# Side-chain replacements in a nanobody designed against a Sphingomonas PilZ domain protein

The starting design was a 116-residue nanobody (VHH) that could not be placed with confidence on its target, a PilZ domain-containing protein from Sphingomonas. The target sequence may represent a single domain of that protein.

Target sequence: MATPWRRRRLCTLVVGHESSTVALRSVSGSGAQIDTTIVPATGMVVELQHPDAGAIKGRVSAIDADGIRIDFDGGEAAVAFALNAIIADMTA

Starting nanobody: EVQLQASGGGLVQAGGSLRLSCAASRSLSSFRLMGWYRQAPGKQRELVASITSSGYANYPDSVKGRFAISRDNAENTVYLQMNSLKPEDTAVYYCNTLDYSLRVFWGQGTQVTVSS

Folding the sequences together gives this model.
């Protein structure tokens, strides 16, 4: 599948009791790249909420100039989340 | 080049049941994800059910407990069993698949109308 060059889907990132609107840059069954100005520390567990794919927990594994990478715990729930998010982005 | 044929829609009274079928032109083993979406007039298309190649099913809260996705690999067919139907379930229902190259294929819609 070609990854579309479309606008990134807006999601909610939950860090502790706080939430913020973020952009999903990319997603796979192993994790996500997220554009965000809120920068949780490496190693923190956060929750990514996608309007069409539901919610998934991930661990912050990298921080870059524009955002973060989170890693998922893997398994079928992460694959389902990623695939549903990809489909939703292609149809939005 | 995947073709999906959705069928089984129709008019049903509230509280009733309907089963949608989506016949694929390839073995279901070639897909990572299979699913159903719906779109009512004036609304955005929304996920109704999905099932992964390993059998993990996912549903939004609006249909959880009432709808069940399943598949029959011998028939290359994905099903959506819809129970306890409500007028709010009225929509055109579309099936889709995602292959291992992350290509998405869509079927034609089938109309489901739930009367009160």
């Amino acid at each position: 599948m070609a990854t579309p060059w479309r606008r990134r889907r807006l999601c909610t990132l939950v860090v502790g009791h706080e939430s913020s609107t973020v952009a999903l840059r990319s997603v796979s069954g192993s994790g996500a790249q997220i554009d965000t100005t809120i920068v949780p520390a490496t190693g923190m567990v956060v929750e990514l909420q996608h309007p069409d794919a539901g919610a998934i927990k991930g661990r912050v594994s990298a921080i870059d100039a524009d955002g973060i990478r989170i890693d998922f715990d893997g398994g079928e729930a992460a694959v389902a989340f990623a695939l549903n998010a990809i489909i939703a982005d292609m149809t939005a | 080049e995947v073709q999906l044929q959705a069928s089984g829609g129709g008019l049903v009274q509230a509280g009733g049941s309907l089963r949608l079928s989506c016949a694929a032109s390839r073995s279901l083993s070639s897909f990572r994800l299979m699913g159903w979406y719906r779109q009512a007039p004036g609304k955005q298309r929304e996920l109704v059910a999905s099932i992964t190649s390993s059998g993990y099913a996912n549903y939004p809260d609006s249909v959880k407990g009432r709808f069940a996705i399943s598949r029959d690999n011998a028939e290359n067919t994905v099903y959506l069993q819809m129970n306890s139907l409500k007028p709010e379930d009225t929509a055109v229902y579309y099936c889709n698949t995602l292959d291992y190259s992350l290509r998405v294929f869509w079927g034609q819609g089938t109309q489901v109308t739930v009367s009160s």

All structures and reported effects came from computational prediction, not from measurement. Residues are numbered sequentially along each chain rather than by an antibody convention. Each mutant was made from, and compared with, the best design up to that point, called the parent.

## 1. L33Q and V104L

Replacing Leu33 in CDR1 with glutamine and Val104 in CDR3 with leucine greatly improved predicted binding. The nanobody now took up a defined position. Its Gln33 lay against target Leu83 and hydrogen-bonded to target Asn84, while its Leu104 rested on target Ile87 and Met90.

Glutamine offers an amide that leucine lacks, and leucine reaches farther than valine toward a nonpolar surface. Either feature could have helped, but the two replacements were made together. Both were carried forward in the new parent.

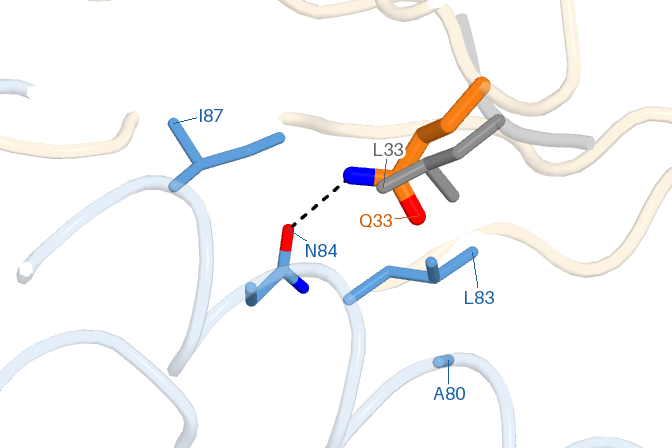
L33Q beside target Ala80, Leu83, Asn84 and Ile87, with the old side chain in gray, the new one in orange and target residues in blue. Here and below, any dashes link polar atoms that lie close in one sampled model; the text counts only contacts that most of the models share.

## 2. N96A

Predicted affinity decreased with N96A in CDR3. The binder's Asn96 had only grazed target Ile87. Alanine made no lasting contact, although binder Tyr37 now met Ile87. The loss of so marginal a contact does not readily explain the result, and the parent was kept.

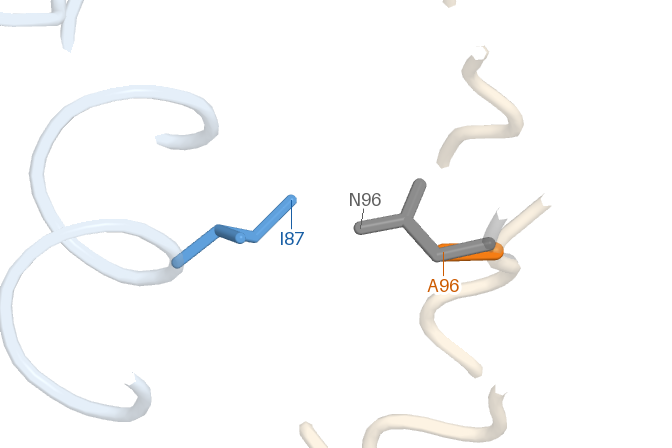
The N96A replacement near target Ile87.

## 3. S50A

The CDR2 replacement S50A was predicted to impair binding severely. In the parent, Ser50 formed a hydrogen bond with target Asn84, whereas the mutant could not be placed reliably. Alanine differs from serine only in lacking the hydroxyl, which suggests that this small polar group helped anchor the interface. Ser50 was retained.

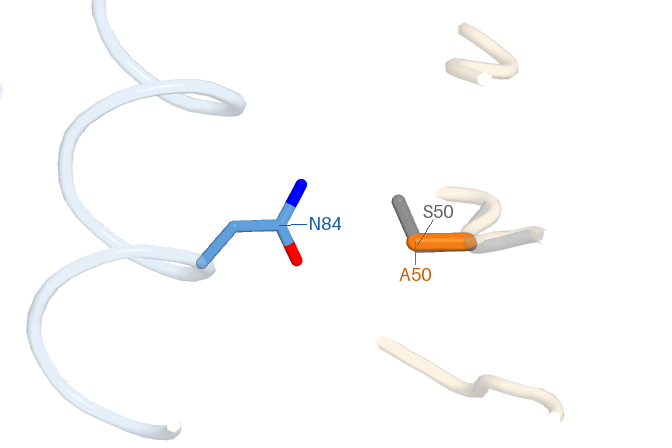
S50A laid onto the parent's pose, next to target Asn84.

## 4. L102Q and L104N

Together, L102Q and L104N in CDR3 caused a large decrease in predicted affinity and were discarded. Binder Leu104 had covered target Ile87 and Met90, and binder Leu102 had just reached Met90. With amides at both positions, no dependable binding arrangement emerged.

Polar groups are costly to bury against nonpolar side chains that offer little hydrogen bonding in return. Position 104 had more contact to lose, but this mutant did not separate the two replacements.

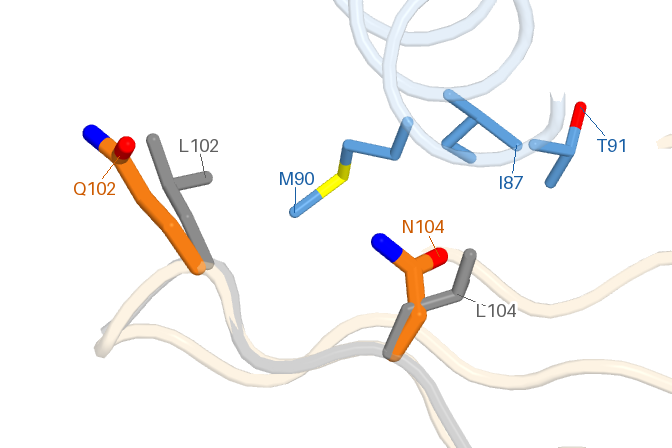
L102Q and L104N superimposed on the parent's pose, with target Ile87, Met90 and Thr91.

## 5. R32L and Q33L

Predicted binding was reduced when R32L was combined with Q33L, which restored the starting residue at position 33. Both CDR1 leucines touched target Leu83, as arginine and glutamine had. However, the hydrogen bond from binder Gln33 to target Asn84 was gone, as was the contact of binder Leu47 with that asparagine. Poorer engagement of Asn84 may have contributed, though R32L could also have been responsible. The parent stayed in place.

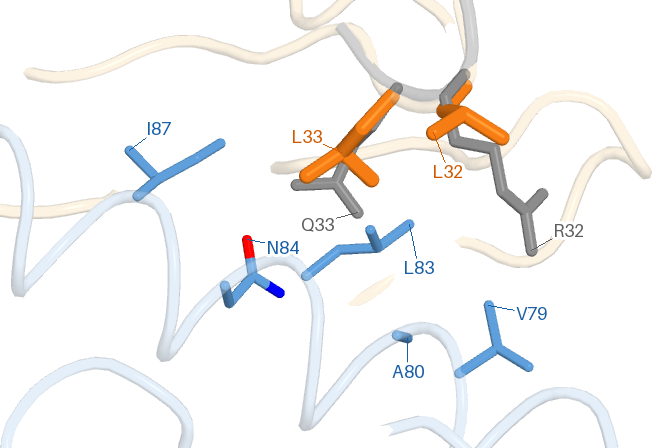
R32L and Q33L opposite target Val79, Ala80, Leu83, Asn84 and Ile87.

## 6. R32L

On its own, R32L was expected to reduce affinity, and it was not adopted. Leucine lay against target Leu83 just as arginine had, so the contacts gave no clear reason for the decline. Because this replacement was unfavorable by itself, the result of mutant 5 could not be assigned specifically to Q33L.

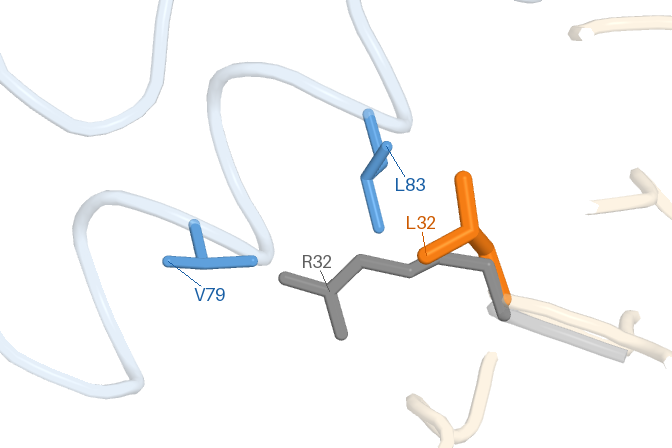
R32L alongside target Val79 and Leu83.

## 7. R32L and L104I

Pairing R32L with L104I sharply reduced predicted binding. In the parent, binder Arg32 met target Leu83, and binder Leu104 met target Ile87 and Met90. The mutant had no well-defined position and was dropped.

The decline exceeded that of R32L alone, which implicated L104I, at least in this combination. Isoleucine is about as hydrophobic as leucine but branches closer to the backbone, so shape probably mattered at this patch.

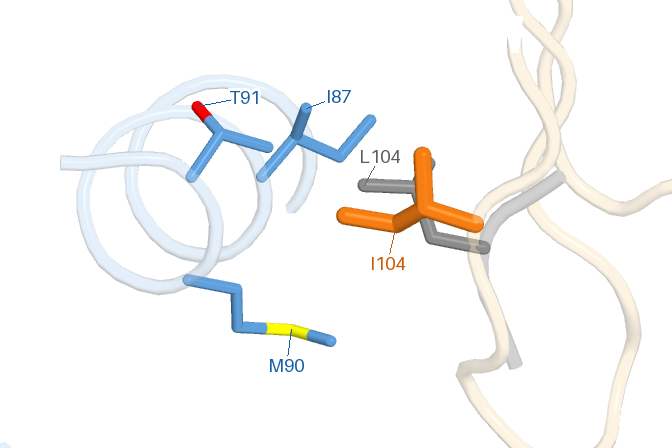
L104I facing target Ile87, Met90 and Thr91.

## 8. Y56K

A large loss of predicted affinity followed Y56K in CDR2. Binder Tyr56 had lain across Glu76, Ala77 and Ala80 on a target helix, and the lysine mutant could not be positioned with confidence. Lysine might in principle pair with the glutamate, but its flexible chain was probably a poor substitute for a broad ring over two small alanines. Tyrosine was kept.

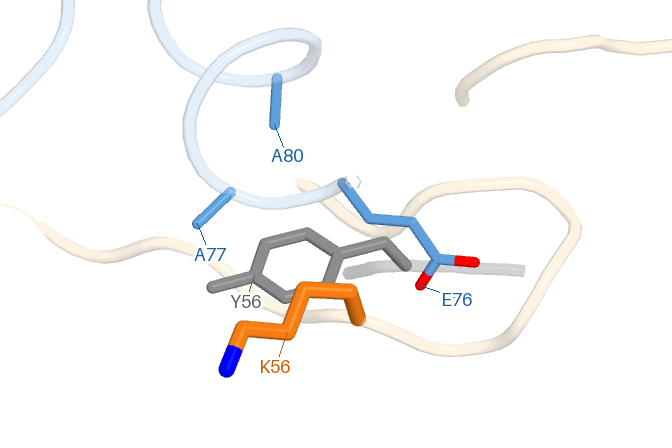
Y56K with target Glu76, Ala77 and Ala80.

## 9. R32Y

The R32Y replacement was predicted to impair binding. Tyrosine preserved the contact with target Leu83 and added one with target Val79. Covering more nonpolar surface apparently did not make up for whatever arginine supplied, and the mutant was set aside.

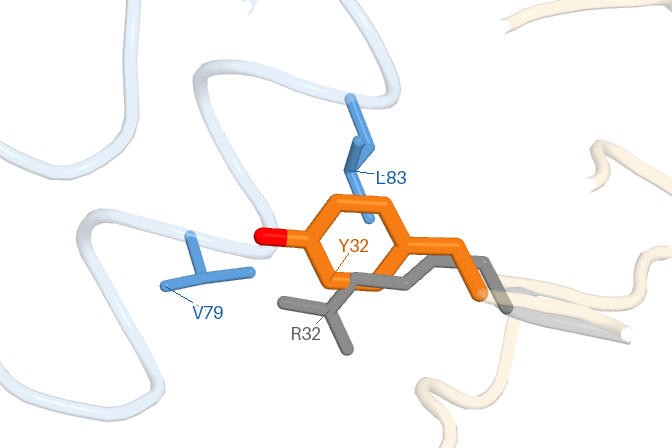
R32Y near target Val79 and Leu83.

## 10. R32M

With R32M, predicted affinity decreased. Methionine is long and flexible like arginine, and it still reached target Leu83. Three uncharged residues had now kept that contact yet fared worse as single replacements. Arginine's charged tip may therefore have been useful, although the parent showed no steady polar contact to confirm this. Arg32 remained in the binder.

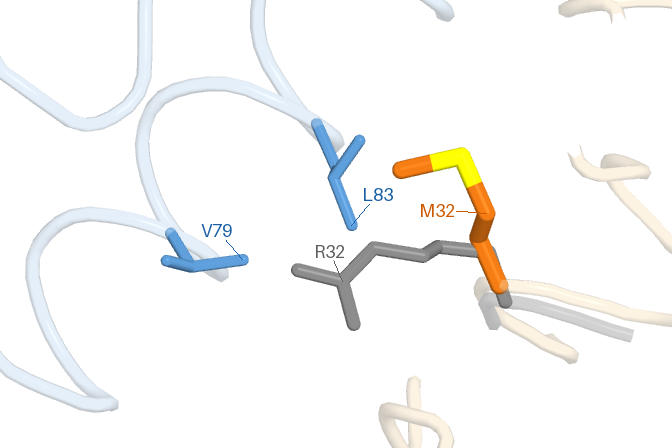
R32M next to target Val79 and Leu83.

## 11. N58F

The CDR2 replacement N58F was expected to enhance affinity. Binder Asn58 had only brushed target Ala53 and Asn84, whereas phenylalanine settled against target Ala53 and Gly54. These small strand residues leave the backbone accessible, and a flat ring plausibly covered them better than a short amide did. This mutant became the parent, carrying L33Q, N58F and V104L.

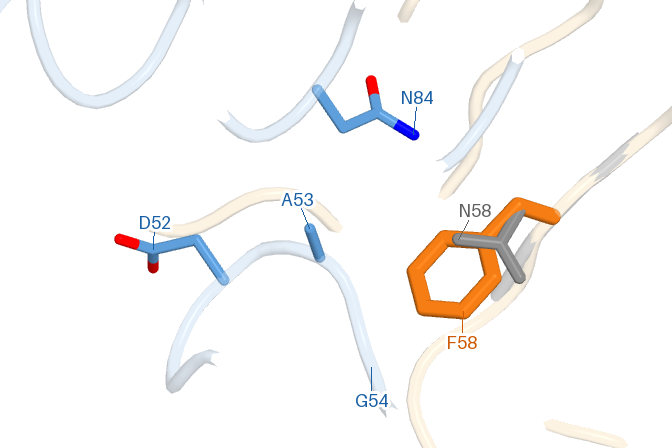
N58F beside target Asp52, Ala53, Gly54 and Asn84.

## 12. S30R and F58H

Predicted binding was essentially unchanged by S30R with F58H. Neither serine nor arginine at CDR1 position 30 held a contact with the target. Binder His58 traded the closer fit of phenylalanine for light touches on target Asp52, Ala53, Gly54 and Asn84, and binder Leu47 gained contact with Asp52. Histidine's flat ring may have been an adequate substitute, though an effect of S30R could not be excluded. Neither replacement was carried forward.

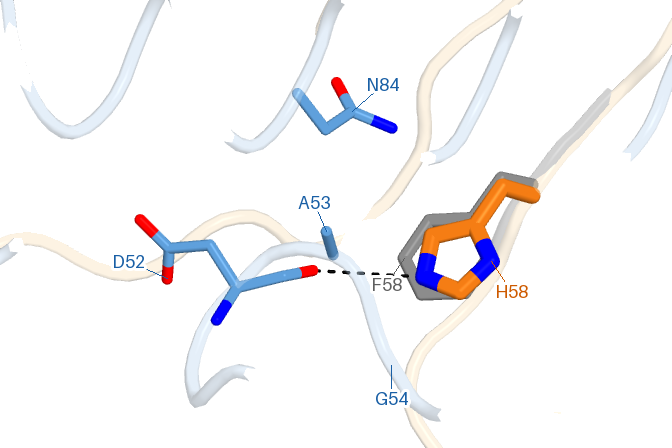
F58H among target Asp52, Ala53, Gly54 and Asn84.

## 13. Y56W and L98V

Combining Y56W in CDR2 with L98V in CDR3 left predicted affinity about the same, and the parent was kept. Tryptophan spanned target Glu76, Ala77 and Ala80 as tyrosine had. Binder Leu98 had rested on target Ile87 and Met90, but the shorter valine only skimmed target Leu83 and Ile87.

Elsewhere, binder Arg32 gained a salt bridge to target Glu76 and contact with target Val79, and binder Tyr37 reached target Ile87. Gains and losses may have cancelled, so neither replacement was shown to be neutral alone.

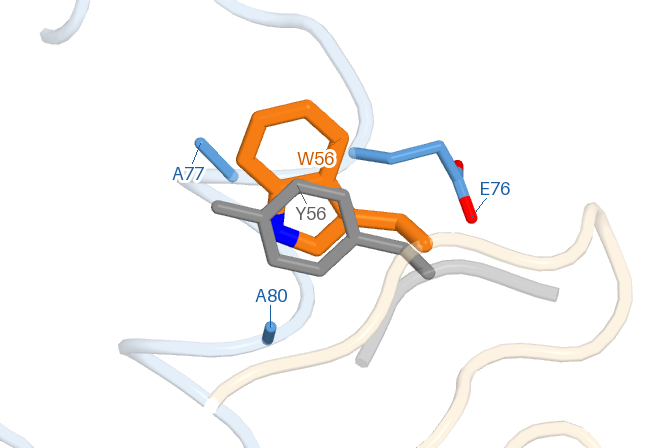
Y56W over target Glu76, Ala77 and Ala80.

## 14. Y56V

Y56V was predicted to impair binding strongly and was rejected. Valine still touched target Glu76 and Ala80 but no longer reached Ala77. The hydrogen bond from binder Ser54 to target Glu76 also disappeared, while binder Phe58 gained contact with target Asp52. The small, branched side chain probably covered too little of the helix and may have altered how CDR2 sat.

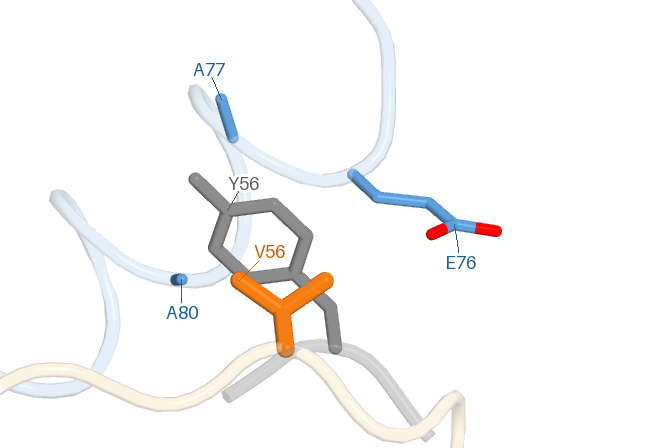
Y56V alongside target Glu76, Ala77 and Ala80.

## 15. R32L and L102I

The mutant bearing R32L and L102I showed no appreciable change in predicted binding. Binder Leu32 maintained the contact with target Leu83, and binder Ile102 sat against target Met90, which Leu102 had only grazed. This closer contact may have offset the cost seen earlier for R32L. The parent had since acquired Phe58, however, so the comparison was indirect. The pair was not adopted.

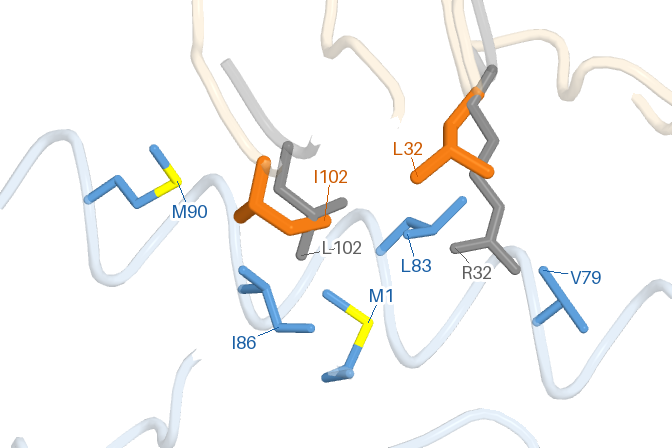
R32L and L102I with target Met1, Val79, Leu83, Ile86 and Met90.

## 16. T52Y

Introducing T52Y into CDR2 reduced predicted binding. Binder Thr52 had contacted target Ala80. Tyrosine kept that contact, extended to target Leu83 and hydrogen-bonded to target Asn84. At the same time, binder Gln33 and Ser50 both lost their hydrogen bonds to Asn84, and Gln33 shifted from target Leu83 to Ile87. The bulky ring appeared to displace interactions worth more than those it added, and threonine was retained.

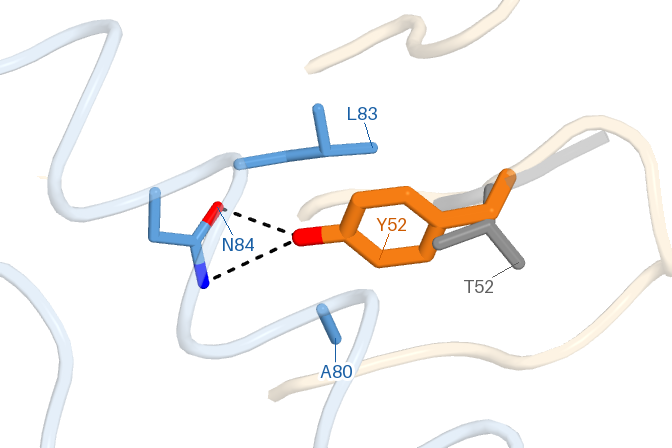
T52Y opposite target Ala80, Leu83 and Asn84.

## 17. Y56L

Predicted affinity decreased steeply with Y56L, which was discarded. Whereas the parent's Tyr56 had covered target Glu76, Ala77 and Ala80, the mutant yielded no convincing complex. Hydrophobicity alone thus seemed insufficient. Lysine, valine and leucine all fared poorly here, while the tryptophan-containing mutant held level, pointing to a need for a broad aromatic face.

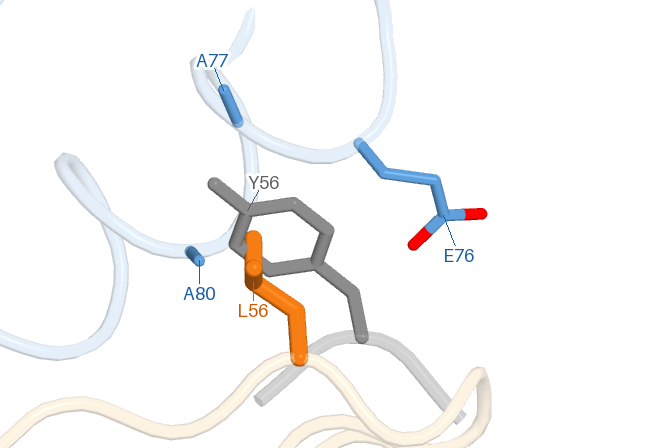
Y56L near target Glu76, Ala77 and Ala80.

## 18. F58N and L102I

The reversion F58N, together with L102I, was expected to reduce affinity. Binder Asn58 formed a hydrogen bond to the backbone of target Ala53, in place of the ring's contact with Ala53 and Gly54. Binder Ile102 made only glancing contact with target Ile86 and Met90. Loss of the ring was the likelier cause, given that N58F alone had been favorable. Neither replacement was kept.

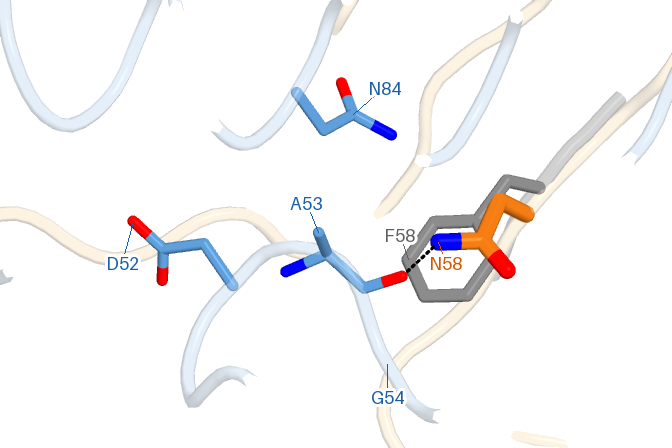
F58N beside target Asp52, Ala53, Gly54 and Asn84.

## Final design

The best design overall was mutant 11, which differed from the start by L33Q, N58F and V104L. Its predicted binding was greatly improved over that of the starting nanobody, although the interface was modelled with only moderate confidence.

Final nanobody: EVQLQASGGGLVQAGGSLRLSCAASRSLSSFRQMGWYRQAPGKQRELVASITSSGYAFYPDSVKGRFAISRDNAENTVYLQMNSLKPEDTAVYYCNTLDYSLRLFWGQGTQVTVSS

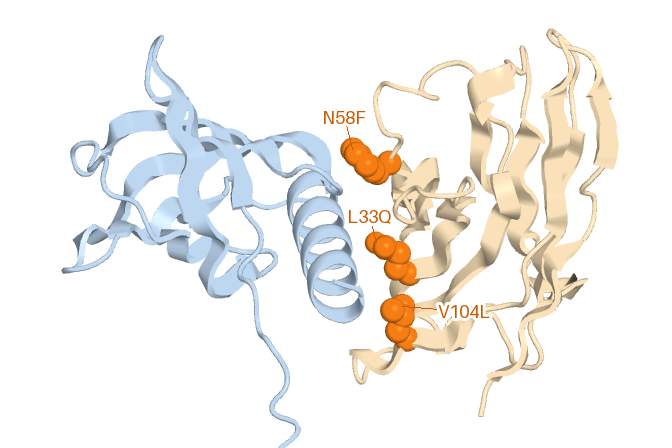
The whole final complex, with the target in pale blue, the binder in pale orange and side chains that differ from the start as orange spheres.

## What the predictions favor against this target

The modelled site was a largely nonpolar helical surface running from target Glu76 to Thr91, together with a neighboring patch at Ala53 and Gly54. Where the target's side chains were small, the predictions favored flat rings on the binder: Tyr56 over target Ala77 and Ala80, and Phe58 over target Ala53 and Gly54. Tryptophan at 56 and histidine at 58 appeared tolerable, each in a double mutant. The bulkier target residues Ile87 and Met90 were met by binder Leu98 and Leu104, with framework Trp106 against target Thr91.

The polar residues of the site were matched by hydrogen-bonding partners. Binder Ser50 and Gln33 engaged target Asn84, with binder Leu47 alongside, and binder Ser54 engaged target Glu76. The evidence was clearest for the Ser50 hydroxyl. On the binder, arginine was also preferred at 32, a compact threonine at 52 and, for unclear reasons, asparagine at 96.

The predictions argued against nonaromatic residues at binder position 56, removal of the hydroxyl at 50 and uncharged single replacements at 32. With less certainty, they disfavored isoleucine at 104 and polar residues at 102 and 104 together. They also cautioned against bulk at 52 that gains new contacts at the expense of the existing hydrogen bonds to target Asn84.